Side-chain swaps in a nanobody against a MarR family protein

A lysine on one helix stood out at this site on the target, a MarR family protein from Lactobacillales: the starting nanobody met it with both an aromatic ring and acidic side chains. The rest of the site spread over nearby strands and a charged loop. All structures and changes in binding described here were computed, not measured.

Target sequence: MSNLTQEWLNRTREQKKNLELLETRLIEESNITLNEYYVLYFLNISEEKEMRLNDLQLEIGLSQSAMSRMISRMENKNCSLIERHCCMTDRRGIYIGITKSGFLKLKSSQKIVDSIVRKFLN

Starting nanobody: QVQLQESGGGLVQPGSSLRLSCAASGFIFSRRQMHWVRQAPGKGPEWVSIINGDGTETNYATSVKGRFSISRDNPSKTLYLQMNSLRPEDSAVYYCAREQFHFSKLSEDLEDLDYRGQGTQVTVSS

Here is the predicted structure of the unmutated complex.
């Protein structure tokens, strides 16, 4: 007889291993983490190619500090993948927008993700 | 709903000036790079000019540089094109257009545009 804790552990361990494999391949072949890929994905599907930082953080599910560090890394790559709008006239908080470089990185990375995720979802 | 509406075109003589306007709505105008594009009858679209969100950087096609001036008024959400020393080859439908990506550098790539207006006709009689 399985118990609820054991069923939970079995399910979450398999998913965690799959995510780690995906992220390893994504870093090796595209030089971005899985969460960075998710940021580019959500920005691209948004109607304005931008989101409030707080809304993006909710979609990604990171702590405020982890989110802030990740956004800073993505801004500071050799070609900025995203652009931050903050402080100067901000009546609605901080916004993050995808750049053309970010879009191109998303598209090349998406090929990698799709080839790998297909194996996990079947 | 993103909307762009051009106005200010007309029939003028060579050497004349015109000022085109583009009223923007449905997005945060000051955050977007904006372009002017023109299309003469029987020709493909031709990029004319770009301006960044705060209006501090501009660029022009070589065919219009020194004669045309792009500007914007962010409070009124209006883009402008001042066209001086007009020539018959400037005759075209003029469109304002929005860049789909957020600013990282000025670009003259027409594939980077996501919306344009209906256009305004400029005709320079020969």

Numbering runs sequentially along each chain, without an antibody scheme. At the start, the binder's CDR1 and CDR3 made the contacts, with its Arg32 and Arg98 pairing with target Glu48.

The first mutant combined p.His102Ser and p.Asp109Tyr in CDR3. Binder His102 had hydrogen-bonded to the target backbone at Glu48, Lys49 and Ile98 and rested against Lys49, Glu50 and Gly97, while binder Asp109 formed a salt bridge with target Lys100. The predicted effect on binding was unfavorable. The mutant could not be placed reliably, so either the lost ring or the lost charge might have been responsible.

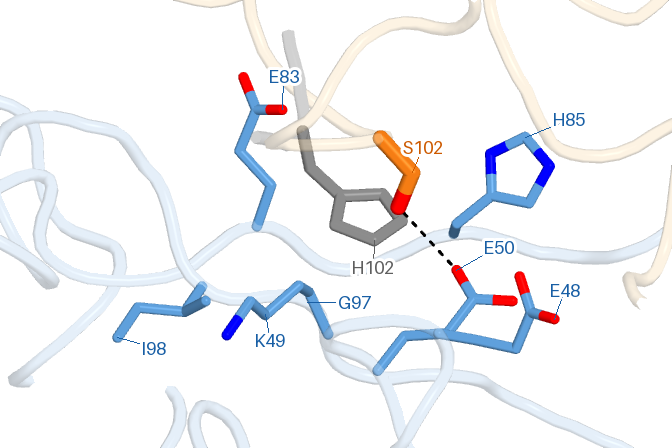
The p.His102Ser swap near target Glu48, Lys49, Glu50 and Ile98, with the old side chain gray, the new one orange and target residues blue. Only one of the repeated predictions is pictured each time, with dashes for its possible hydrogen bonds; the discussion ignores those that don't recur across predictions.

Next, p.Phe101Trp enlarged a CDR3 ring that lay against the target's Thr99, Lys100 and Phe103. The complex was expected to be less stable, leaving the start as the incumbent. No trustworthy arrangement emerged, though the indole may have been too bulky for that spot.

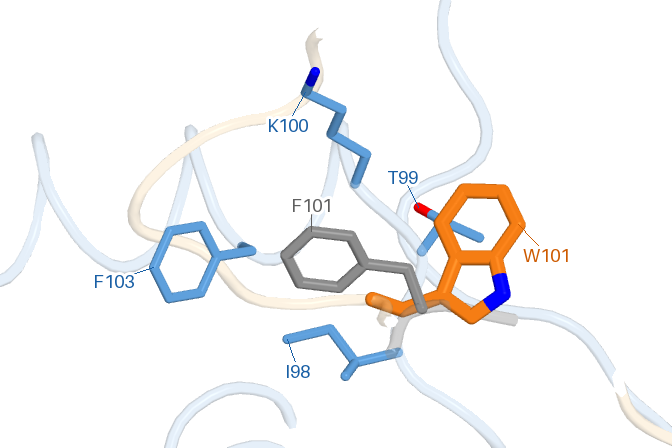
The p.Phe101Trp mutant laid onto the earlier pose, beside target Thr99, Lys100 and Phe103.

In CDR1, p.Arg31His replaced an arginine that formed a salt bridge with target Glu50 and leaned on target His85 and Tyr95. Predicted binding came out far stronger, and this mutant became the incumbent. The histidine kept both ring contacts and both hydrogen-bonded to and nestled against Glu50, while binder Ile28 reached target Tyr95. A compact polar ring probably fitted this patch better than a long, flexible cation.

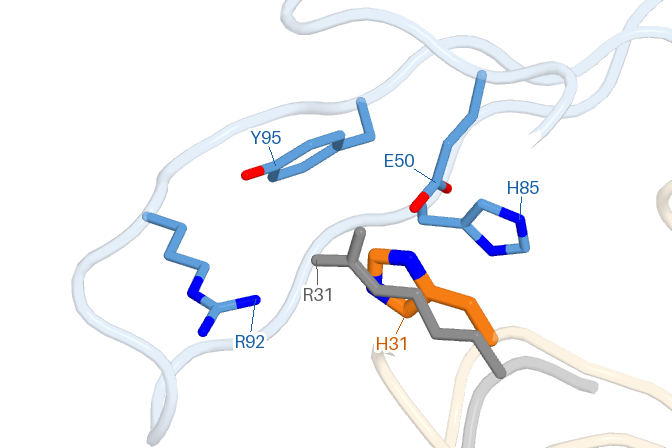
The p.Arg31His swap among target Glu50, His85, Arg92 and Tyr95.

The CDR3 swap p.Ser104Lys changed a serine touching target Thr99. The computed call was neutral, and the serine stayed. The lysine lay against target Glu83 and bonded to it through its own backbone. Packing grew elsewhere, but binder His102 lost its hydrogen bond to target Lys49, so gains and losses may have cancelled.

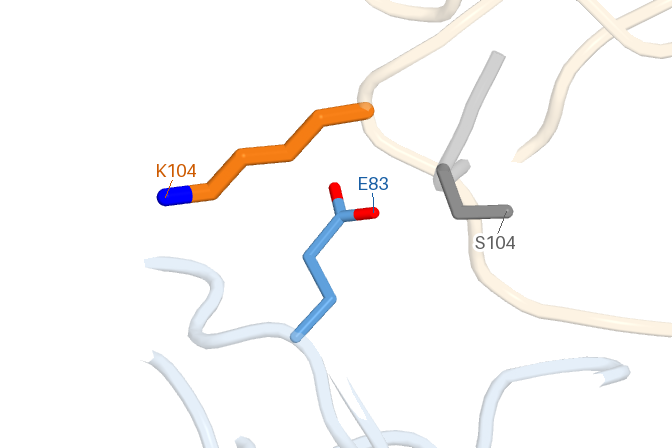
The p.Ser104Lys swap beside target Glu83, with the old binder laid onto the new pose.

Then came p.Ile28Thr with p.Phe103Asp. Binder Ile28 had rested on target Tyr95, and the binder's Phe103 had used its backbone to bond with target Glu83. The complex was predicted to be more stable, and both swaps were carried forward. The threonine only grazed target Glu50, whereas the aspartate met target Thr99 and hydrogen-bonded to the backbone of target Lys100. Binder Gln100 also gained contact with target Lys49. A short carboxylate suits an exposed backbone amide, which could explain the gain, although neither swap was tested alone.

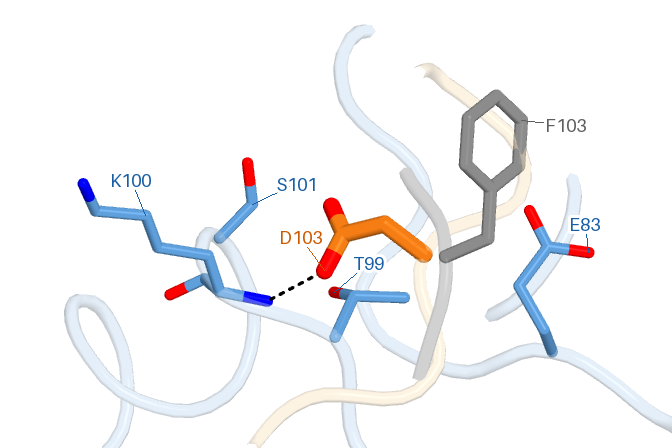
The binder's p.Phe103Asp swap near target Glu83, Thr99 and Lys100.

Another mutant paired p.Gly26Lys in CDR1 with p.Ser104Lys. The glycine had no lasting contact, and the serine by now hydrogen-bonded to target Glu83. Modelled binding came out stronger than the incumbent's, and both were kept. Binder Lys26 brushed target Glu48, and binder Lys104 lay along target Glu83. Extra positive charge near these glutamates may have helped. Since p.Ser104Lys had been neutral in an earlier background, the gain could reflect Lys26, the changed surroundings or both.

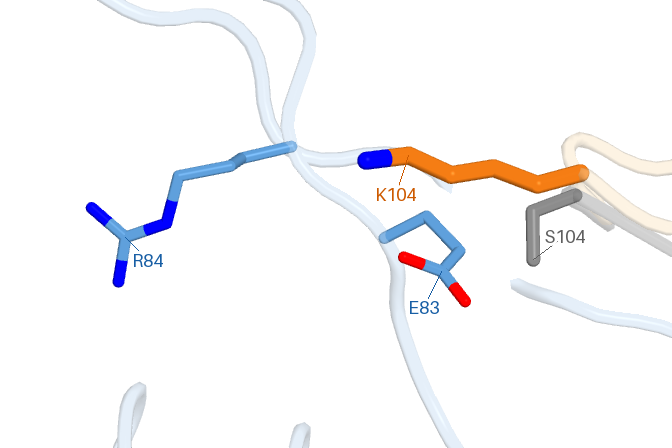
The p.Ser104Lys swap beside target Glu83 and Arg84.

With p.Asp103Thr, the binder gave up the aspartate that touched target Thr99 and bonded to the Lys100 backbone. The prediction was unfavorable. Threonine made only glancing contact with target Glu83 and Thr99, and the hydrogen bond was gone, suggesting that the aspartate's grip had contributed.

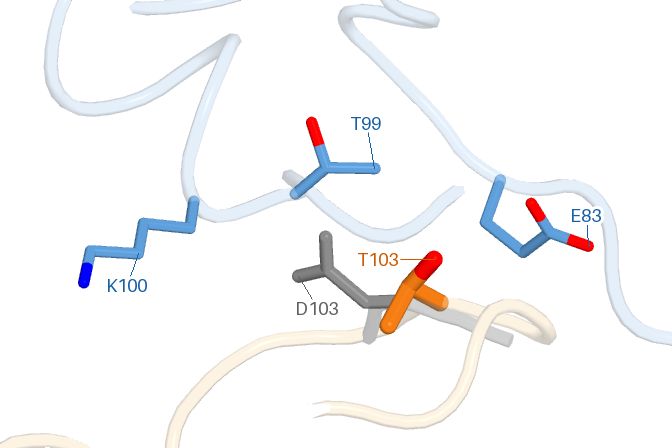
The p.Asp103Thr swap near target Glu83, Thr99 and Lys100.

The swap p.His31Tyr put a larger ring where histidine engaged target Glu50, His85 and Tyr95. The resulting complex was expected to be less stable. Tyrosine still met His85 and Tyr95 but no longer Glu50, and a new hydrogen bond from binder Thr28 to target Arg92 apparently did not compensate. Aromatic packing alone seemed insufficient here.

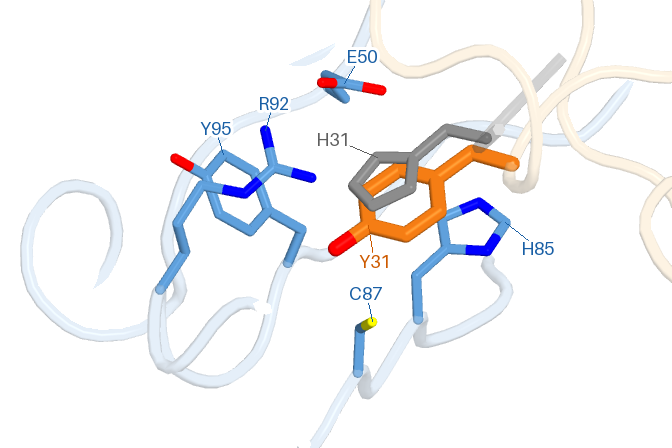
The p.His31Tyr swap among target Glu50, His85, Arg92 and Tyr95.

Together, p.Asp103Glu and p.Asp112Glu lengthened two CDR3 acids. The former had engaged target Thr99 and the Lys100 backbone, and the latter had lain against that lysine in a salt bridge. Computed binding came out far weaker than the incumbent's. Both glutamates kept those interactions, and only binder Gln100's contact with target Lys49 disappeared, so the contacts did not explain a drop this large.

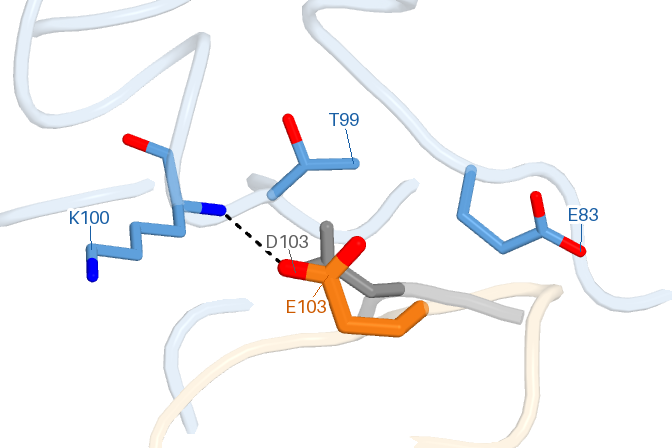
The p.Asp103Glu swap near target Glu83, Thr99 and Lys100.

The pair p.Phe27Lys and p.Phe101Asp traded rings for charges. Binder Phe27 had skimmed target Glu48, while binder Phe101 sat against the target's Lys49, Thr99, Lys100 and Phe103. The predicted call was strongly unfavorable, and no dependable pose was found. Putting a carboxylate in place of the well-packed ring was the likelier cause, though this pairing could not establish it.

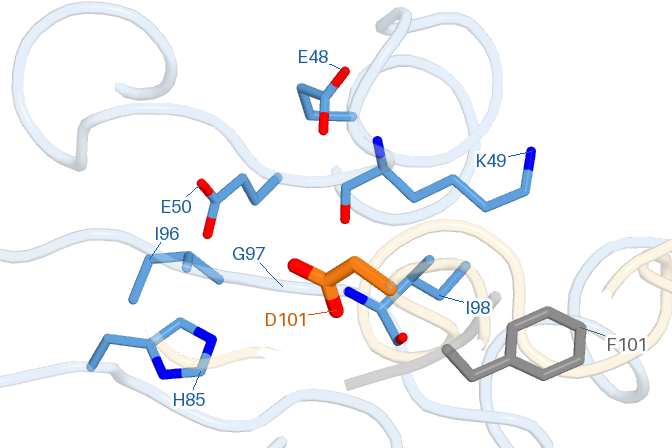
The p.Phe101Asp swap laid onto the earlier pose, with target Lys49, Glu50, Gly97 and Ile98.

Next, p.His31Arg accompanied p.His102Tyr. Binder His31 had engaged target Glu50, His85 and Tyr95, and binder His102 had added a hydrogen bond with target His85 to its starting contacts. The complex was modelled as less stable. Arginine regained its salt bridge but missed Tyr95, while tyrosine lost the hydrogen bonds to target Lys49 and His85. Reversing the earlier gain at position 31 could have sufficed, leaving tyrosine's share uncertain.

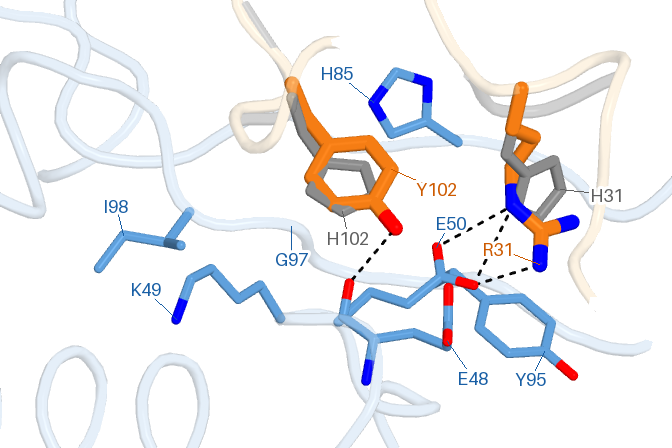
The p.His102Tyr and p.His31Arg swaps among target Glu48, Lys49, Glu50, His85 and Tyr95.

Combining p.Lys26Gly with p.His102Phe removed the lysine near target Glu48 and the histidine bonded to the target's loop backbone and His85. Predicted binding came out weaker than the incumbent's. Glycine still grazed Glu48. Phenylalanine kept the packing and the main-chain bond to target Ile98, but its ring could make no hydrogen bonds. That loss plausibly mattered, as might the missing charge.

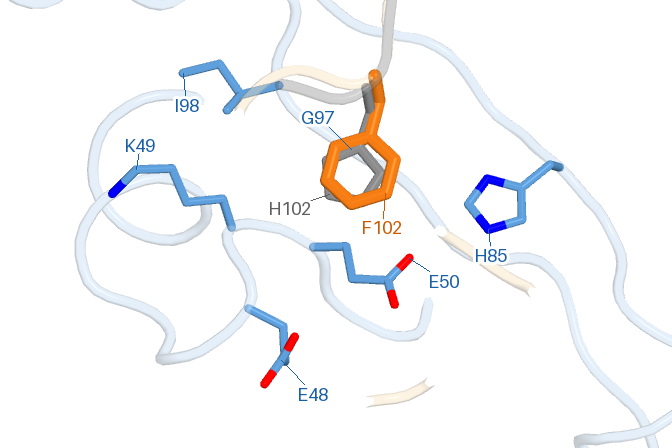
The p.His102Phe swap among target Glu48, Lys49, His85 and Ile98.

In CDR1, p.Phe27Trp and p.Thr28Val altered residues that lightly touched target Glu48 and Glu50, respectively. The computed effect was neutral, and the incumbent stayed. Both replacements remained on the fringe, which probably explained the tolerance. Binder Lys104 gained a bond to the backbone of target Arg84, while binder Gln100 left target Lys49.

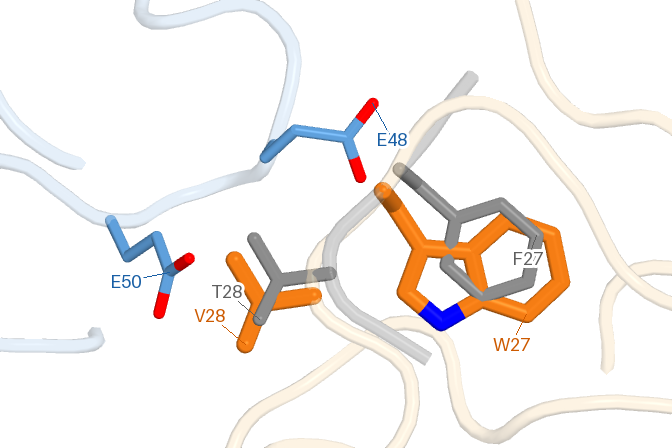
The p.Phe27Trp and p.Thr28Val swaps beside target Glu48 and Glu50.

The swaps p.Phe101Leu and p.His102Val put aliphatic groups in place of neighboring rings, one lying against target Lys49, Thr99, Lys100 and Phe103, the other bonded to the target backbone and His85. The complex was expected to be far less stable. No convincing placement resulted, perhaps because ring packing and polar bonds were removed together.

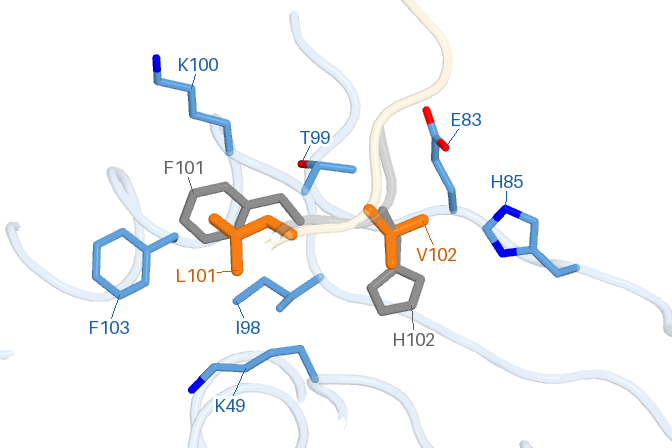
The p.His102Val and p.Phe101Leu swaps near target Lys49, His85, Ile98, Lys100 and Phe103.

Another mutant joined p.Phe101Asp to p.Asp103Gln, changing that same phenylalanine and the aspartate that engaged target Thr99 and the Lys100 backbone. The predicted effect was strongly unfavorable. With no reliable structure, the cause remained open, although both mutants carrying aspartate at binder position 101 fared very poorly.

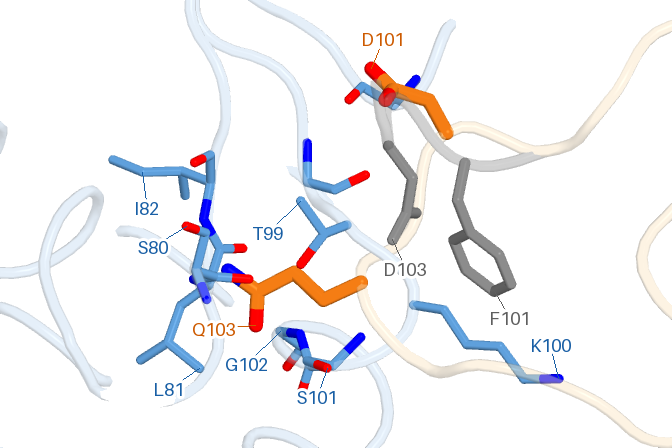
The p.Phe101Asp and p.Asp103Gln mutant laid onto the earlier pose, near target Lys49, Ile98, Thr99 and Lys100.

The best design overall was the sixth mutant, carrying p.Gly26Lys, p.Ile28Thr, p.Arg31His, p.Phe103Asp and p.Ser104Lys. It was predicted to bind far better than the start, with a confidently modelled interface.

Final nanobody: QVQLQESGGGLVQPGSSLRLSCAASKFTFSHRQMHWVRQAPGKGPEWVSIINGDGTETNYATSVKGRFSISRDNPSKTLYLQMNSLRPEDSAVYYCAREQFHDKKLSEDLEDLDYRGQGTQVTVSS

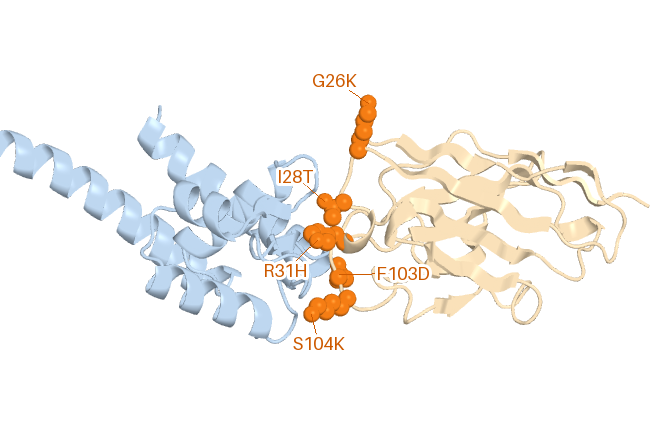
The whole final complex, with the target pale blue, the binder pale orange and side chains that differ from the start as orange spheres.

The predictions favored a close fit of size and hydrogen bonding. The clearest case was histidine at binder position 31, against target Glu50, His85 and Tyr95, where it beat both arginine and tyrosine. In CDR3 they favored phenylalanine at 101 against the target helix, a short aspartate at 103 by the backbone of target Lys100, and histidine at 102 for the target's loop backbone, though that histidine was only ever changed alongside another residue.

Around this core, the favored design matched charges: binder Arg32 and Arg98 with target Glu48, binder Asp109 and Asp112 with target Lys100 and, less certainly, binder Lys26 and Lys104 near target glutamates. Binder positions 27 and 28 tolerated similarly shaped replacements. The predictions argued against enlarging or removing the ring at binder position 101, stripping the polar ring from 102, or lengthening the acids at 103 and 112 together.